Tuning a minibinder against ribonuclease P protein

The target is the protein component of ribonuclease P from Betaproteobacteria: MSDESRLQAPQRFPFPKRYRLTKTDEFSSVFGFRRAIKGPYFLLHWRLCSPEEARQGARLGLVVGKKLCRASVGRNRVKRLAREAFRLQRQDFPAVDLILRLGVSLDKAKPRPSKAEMAAEIAGLLRRLSRRLAEPRDAGNPPPAANPAAPEPR

The starting design is a 93-residue minibinder: DQKLYNDLIKAIEEHIEFHEDLIDDIEDDDEESKKQKKEARIYIKYLKQVKKRIEKEGIGNAFEILEELPTDETKLAAKHLRTQFKIVIEENQ

Predicted complex (target, then binder):
Amino acid sequence: MSDESRLQAPQRFPFPKRYRLTKTDEFSSVFGFRRAIKGPYFLLHWRLCSPEEARQGARLGLVVGKKLCRASVGRNRVKRLAREAFRLQRQDFPAVDLILRLGVSLDKAKPRPSKAEMAAEIAGLLRRLSRRLAEPRDAGNPPPAANPAAPEPR
Amino acid sequence: DQKLYNDLIKAIEEHIEFHEDLIDDIEDDDEESKKQKKEARIYIKYLKQVKKRIEKEGIGNAFEILEELPTDETKLAAKHLRTQFKIVIEENQ
Repeated sequence: MSDESRLQAPQRFPFPKRYRLTKTDEFSSVFGFRRAIKGPYFLLHWRLCSPEEARQGARLGLVVGKKLCRASVGRNRVKRLAREAFRLQRQDFPAVDLILRLGVSLDKAKPRPSKAEMAAEIAGLLRRLSRRLAEPRDAGNPPPAANPAAPEPR
Repeated sequence: DQKLYNDLIKAIEEHIEFHEDLIDDIEDDDEESKKQKKEARIYIKYLKQVKKRIEKEGIGNAFEILEELPTDETKLAAKHLRTQFKIVIEENQ
């Protein structure tokens, strides 16, 4: 019997592939649905999965553009914070595809938000959305064309 | 009408910008990441052609450009986009 298997702690993938958006159509579908909530620095886009998709649970895509955060260490920090917040809250979501996107420059912020401030905003956006999606009236995705260029609320 | 035109151009620009940001965010060099960037670049290229056609000649047949997309992944992305725009067009008529 191998000591290697006995001594290895179980590894949890912090962000396993089945929880990720990776394909162009996946990102396009969520982004084009035009449903988002936002905070001071981030936007959270979502699209509820249809019953025909027969998928379970939430998936997350991340977009942290170089124009809004030039240093790769800064972009990777945002991604780590987003993945951790999602891991902790994923069970609170129905079958929904999510995109967390940086929407305001971190490089031009005065002052630049701390790691803790960014973590709180990301966690707060996820919590706001899961609460919204738990409410019967707000659980459905309205068609994008109902008001594709208009403000979020109707 | 002018509002429909502005809404469609704006939506296409937002999709282009979004996918450009996505490509910039992919820093890994593994084969999966290379494929993800390649697919997004193809999609952006065709979206830019659609935008230019609409700017030049109006909405007309501009979305036919998307029928020439070379991969299943980008064809599906375009299907979602055309569904979104079909609804926009119907609601402005």

The site centers on a hydrophobic patch formed by target F27, F31, V63 and I99. Around it lie basic target residues such as K66, R75, K79 and R101, and a polar stretch that includes target T22, T24, D25 and S28. The binder lays helix 1 across the patch, while helices 2 and 4 meet the polar stretch.

All structures and binding outcomes here are predictions, with no affinity measurements behind them. Each variant is compared with the parent, meaning the best design so far.

The first change is D25→S in binder helix 1. The aspartate touches target V63 and V64, hydrogen-bonds to the V64 backbone, and holds target K79 through a salt bridge and a backbone hydrogen bond. Predicted affinity is much higher, and this variant becomes the parent. Serine gives up the salt bridge but keeps the hydrogen bonds, and neighboring binder D24 now reaches target G65 and the K66 backbone. A smaller polar side chain probably lets the helix settle against this target loop.

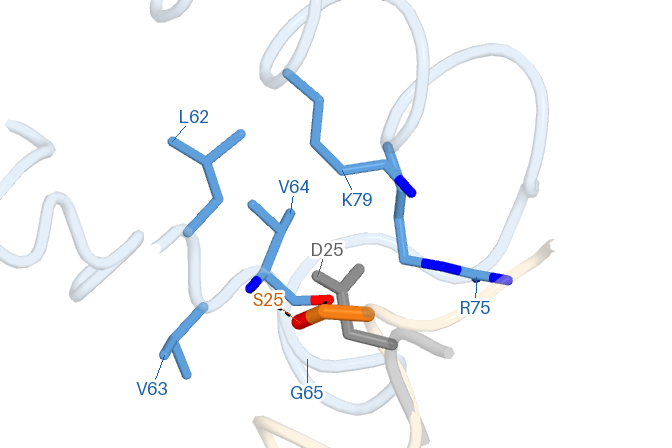
D25→S beside target V63, V64 and K79, with the old side chain in gray, the new one in orange and target residues in blue. Dashes in these pictures mark polar contacts in a single prediction; some don't hold up in repeat predictions, and the text doesn't count them.

L22→Y replaces a helix 1 leucine that rests against target F27 and V63. The change is predicted to be neutral, so the parent stays. Tyrosine keeps the F27 contact and hydrogen-bonds to target T22 and T24, but binder E32 loses its salt bridge to target K17. The gains and losses may cancel.

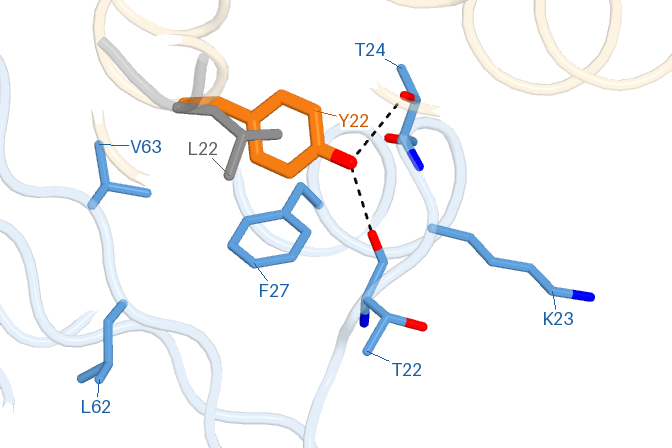
L22→Y with target T22, T24, F27 and V63.

E14→D shortens a helix 1 glutamate lying against target F31. Predicted affinity is about the same, and glutamate is retained. Aspartate still reaches F31, which suggests that this contact does not need the extra length.

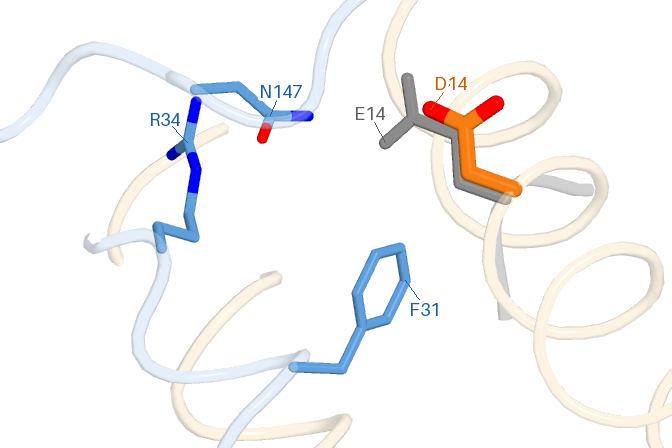
E14→D near target F31 and R34.

In helix 2, E32→Y replaces the glutamate that forms a salt bridge with target K17. This is predicted to be neutral and is not kept. Tyrosine hydrogen-bonds to target T22 instead, and the binder's contacts around target T24 rearrange, apparently an even trade.

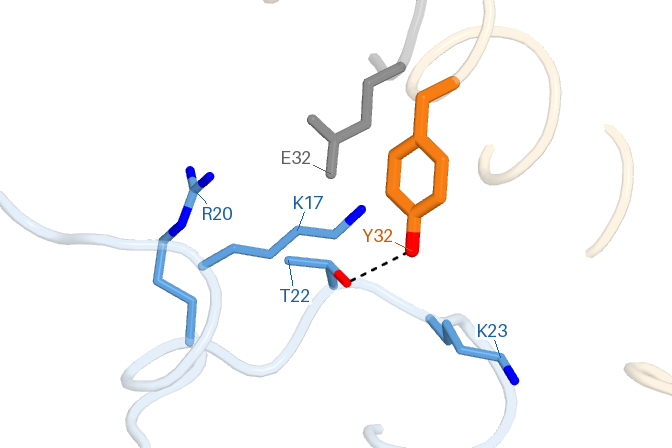
E32→Y alongside target K17 and T22.

H15→W puts a larger ring in helix 1, where histidine touches target F31. Predicted affinity hardly moves, leaving the parent in place. Tryptophan spans target S28 and F31, but binder E14 loses touch with F31. The added bulk seems mainly to redistribute contact.

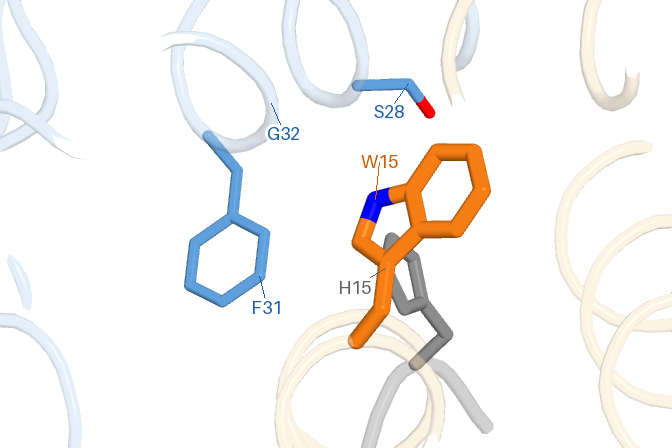
H15→W with target S28, F31 and G32.

D21→N removes the charge from a helix 1 aspartate that touches target G65 and pairs with target R101. The change is predicted to be neutral and is set aside. Asparagine loses the salt bridge and only grazes target V63, so that charge pair probably contributes little.

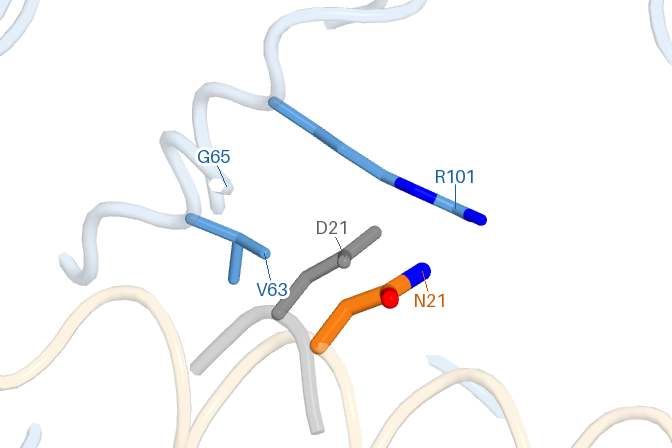
D21→N near target V63, G65 and R101.

A11→R puts a long, basic side chain in helix 1, where alanine has no lasting contact with the target. Predicted affinity is essentially unchanged, and alanine stays. Arginine reaches target R34, where repulsion between like charges may offset the added contact.

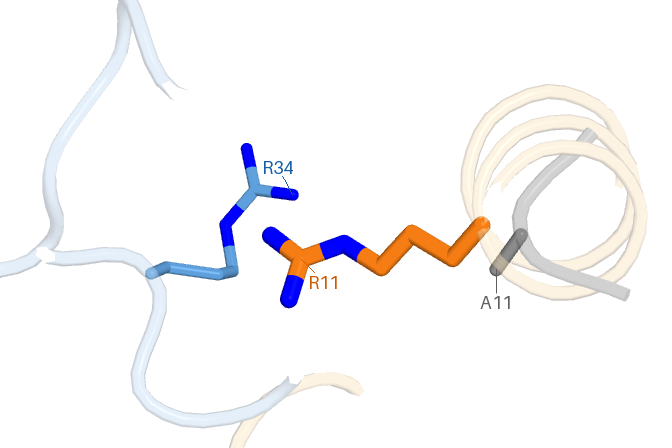
A11→R beside target R34.

N61→D adds a negative charge at a binder loop position that does not engage the target. It is predicted to be neutral and is not carried forward. Aspartate also stays out of the interface, which likely explains the result.

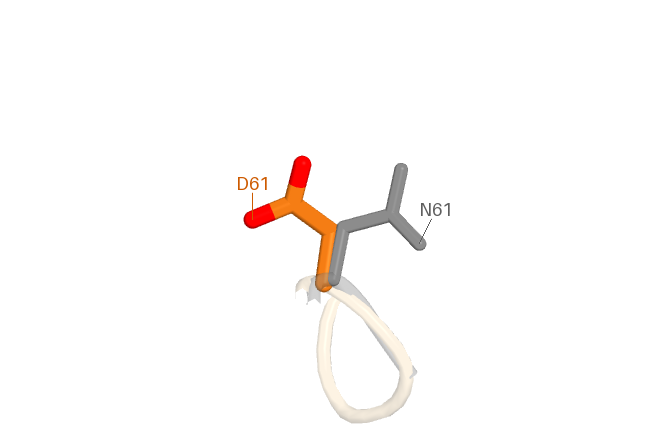
N61→D, with the old binder laid onto the new pose and no target residue close enough to draw.

In helix 4, H80→Q replaces a histidine that touches target D25 and S29. Predicted affinity remains level, so histidine is kept. Glutamine hydrogen-bonds to the backbone of target D25 and leans against target S28. Either polar side chain seems to suit this surface.

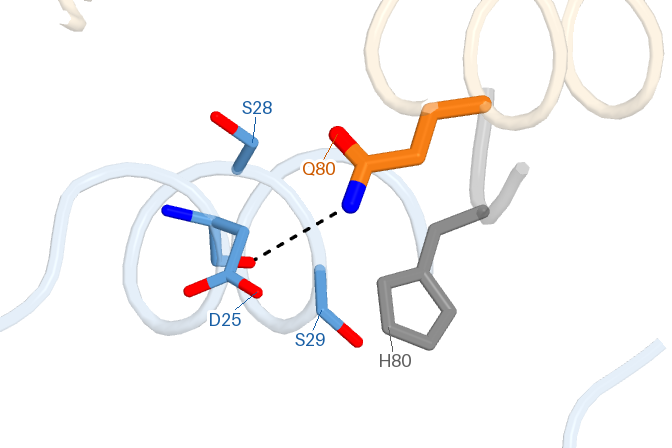
H80→Q with target D25, S28 and S29.

F18→M alters the middle of the helix 1 interface, where phenylalanine nestles among target F27, F31, V63, I99 and R101. The change is predicted to be neutral, and the parent stands. Methionine keeps F27, F31 and R101 but no longer reaches V63 or I99. A flexible hydrophobic chain apparently covers enough of the patch to substitute for the ring.

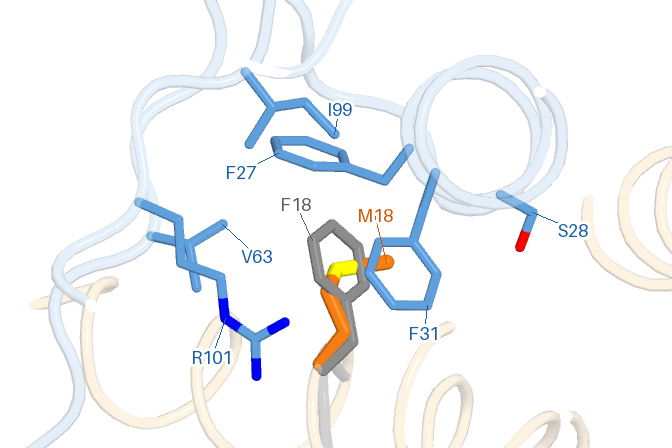
F18→M among target F27, F31, V63, I99 and R101.

Q36→S shortens a helix 2 glutamine that touches target T22 and hydrogen-bonds to its backbone. Predicted affinity is similar, and glutamine remains. Serine preserves the hydrogen bond without the packing, suggesting that the longer chain adds little.

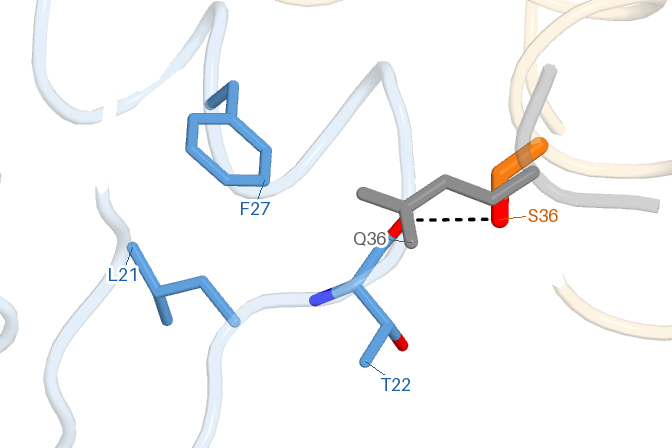
Q36→S near target L21, T22 and F27.

In the loop after helix 1, E27→Q neutralizes a glutamate paired with target R75. Predicted affinity shows no real shift, and the change is dropped. Glutamine merely brushes target S72, R75, N76 and K79. Surface salt bridges compete with water, which may be why this one appears dispensable.

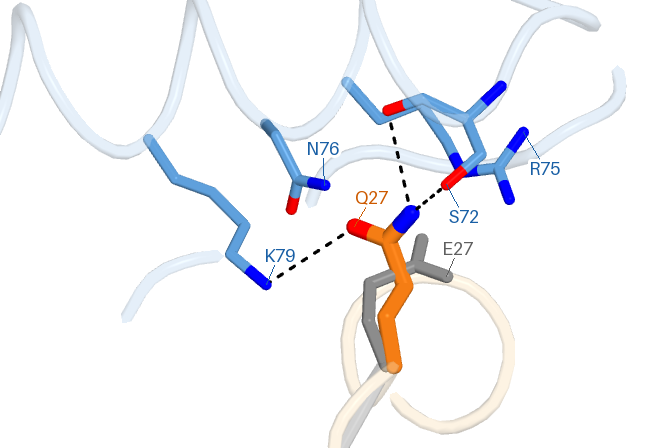
E27→Q facing target S72, R75, N76 and K79.

Q36→M makes helix 2 more hydrophobic where glutamine bonds to the backbone of target T22. The variant is predicted to be neutral and does not replace the parent. Methionine spreads over target T22, K23, T24 and F27, and its backbone bonds to T24. Binder A40 and Y43 lose their own hold on T24, perhaps canceling the gain.

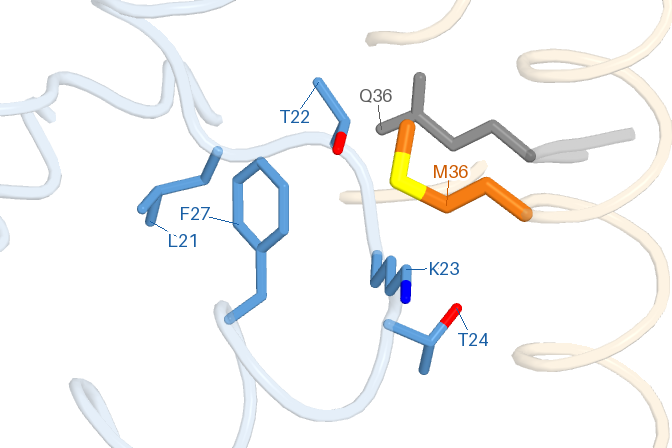
Q36→M with target T22, K23, T24 and F27.

E27→N puts a short amide in place of the loop glutamate that pairs with target R75. Predicted affinity stays close to the parent's, so glutamate is retained. Asparagine hydrogen-bonds to target N76, though the earlier glutamine result suggests there is little loss to make up.

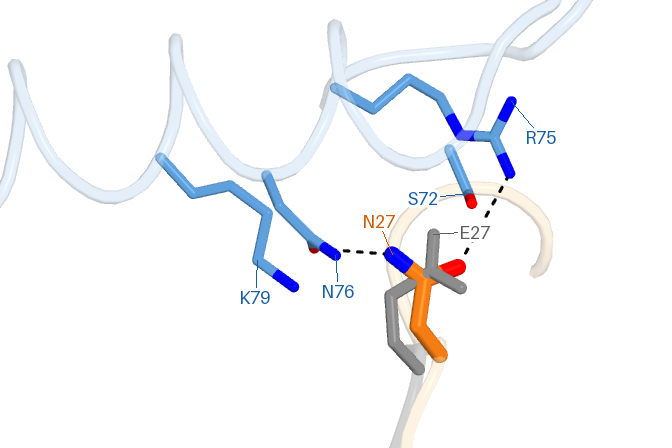
E27→N beside target R75 and N76.

S25→F places an aromatic ring in helix 1, where serine touches target V63 and makes hydrogen bonds with target V64 and K79. The change is predicted to be deleterious, and serine stays. Phenylalanine contacts target L62, V64, R75 and K79, but the hydrogen bonds disappear. Its bulk probably prevents the close approach that serine allows, consistent with serine also outperforming the larger aspartate.

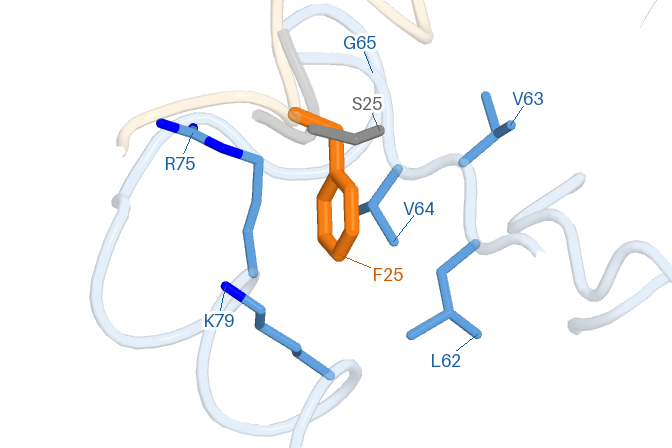
S25→F among target L62, V64, R75 and K79.

E27→R reverses the charge of the loop glutamate opposite target R75. This is predicted to be neutral, and the parent is unchanged. Arginine sits near the like-charged R75 and hydrogen-bonds to target N76. Acidic, neutral and basic side chains all fare alike here, perhaps because the loop can adjust.

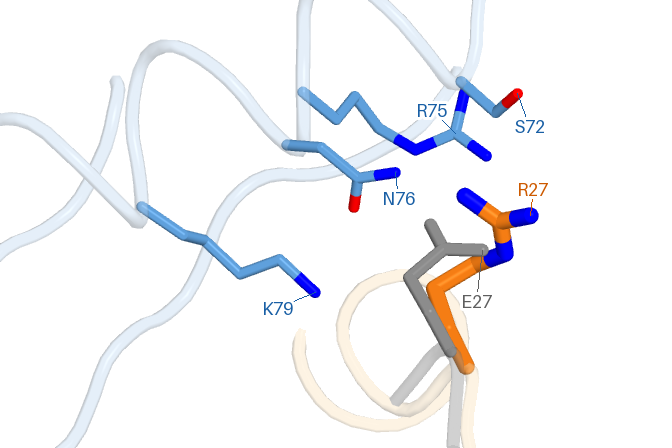
E27→R facing target R75, N76 and K79.

P70→K replaces a binder loop proline that has no persistent target contact. Predicted affinity is higher, and the change joins D25→S in the new parent. Lysine makes no lasting contact either, but the interface shifts. Binder H15 gains a hydrogen bond to target S28, and binder Q36 trades packing against target T22 for a backbone hydrogen bond to target T24. Binder S25 now touches target V64 without bonding to its backbone, and binder D21 leaves target G65. Removing proline's backbone constraint may let the helices seat differently, but the contacts alone do not explain the gain.

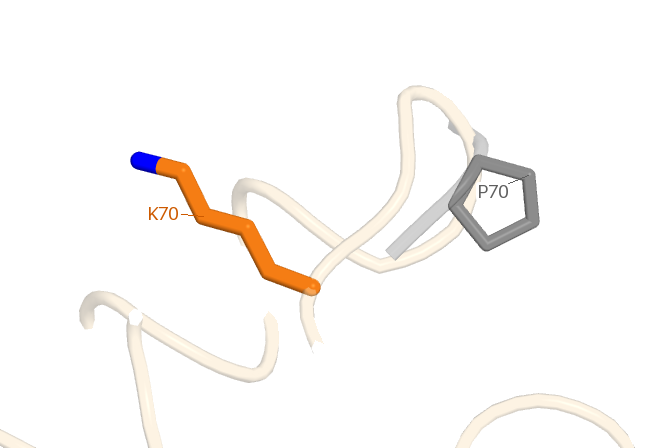
P70→K, with the old binder laid onto the new pose and no target residue near enough to show.

E32→D shortens the helix 2 glutamate that pairs with target K17. Predicted affinity is about equal, and the change is not kept. Aspartate has no stable contact with the target, which suggests, as tyrosine does at this position, that the salt bridge is optional.

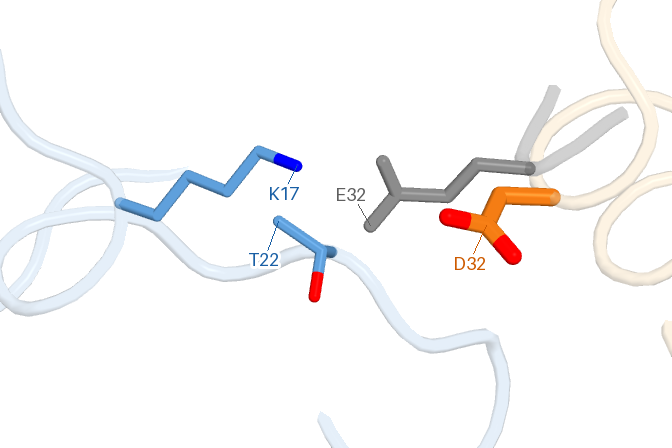
E32→D near target K17 and T22.

The best design is D25→S + P70→K, with a confidently modelled interface and much higher predicted affinity than the start: DQKLYNDLIKAIEEHIEFHEDLIDSIEDDDEESKKQKKEARIYIKYLKQVKKRIEKEGIGNAFEILEELKTDETKLAAKHLRTQFKIVIEENQ

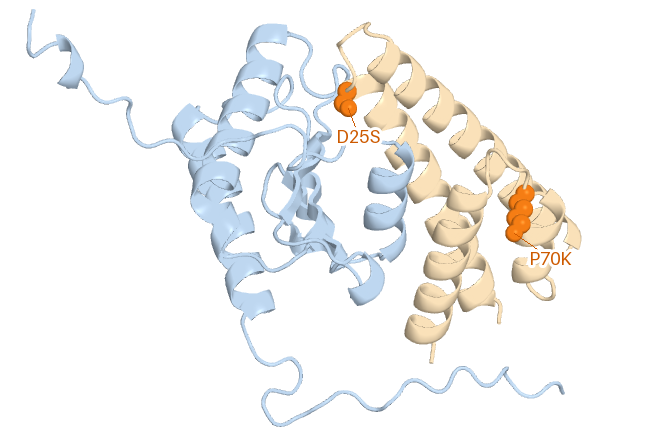
The final complex, with the target in pale blue, the binder in pale orange and the side chains changed by D25→S + P70→K as orange spheres.

Against this target, the predictions favor a helix that covers the patch around target F27 and F31 with sizable hydrophobic side chains. Binder F18 and L22 fill that role, with methionine tolerated at 18 and tyrosine at 22, while binder E14 and H15 flank target F31. Binder Q36, Y43 and H80 cover the polar stretch from target T24 to S29. Position 36 accepts serine or methionine, and position 80 accepts glutamine. In the final model, helix 4 also reaches target R34 through Q84, I87, V88 and E91, although no variant tests those positions.

The clearest predicted preference is for a small polar serine at binder position 25, close to target V63 and V64. Aspartate and a bulky aromatic ring are both best avoided there. Away from the interface, the predictions favor lysine over proline at binder position 70. The salt bridges from binder positions 21, 27 and 32 each appear dispensable on their own, and larger side chains at 11, 15 and 36 bring no predicted gain. A close fit beside the target's V64 loop seems to matter more than added bulk or charge pairs around the rim.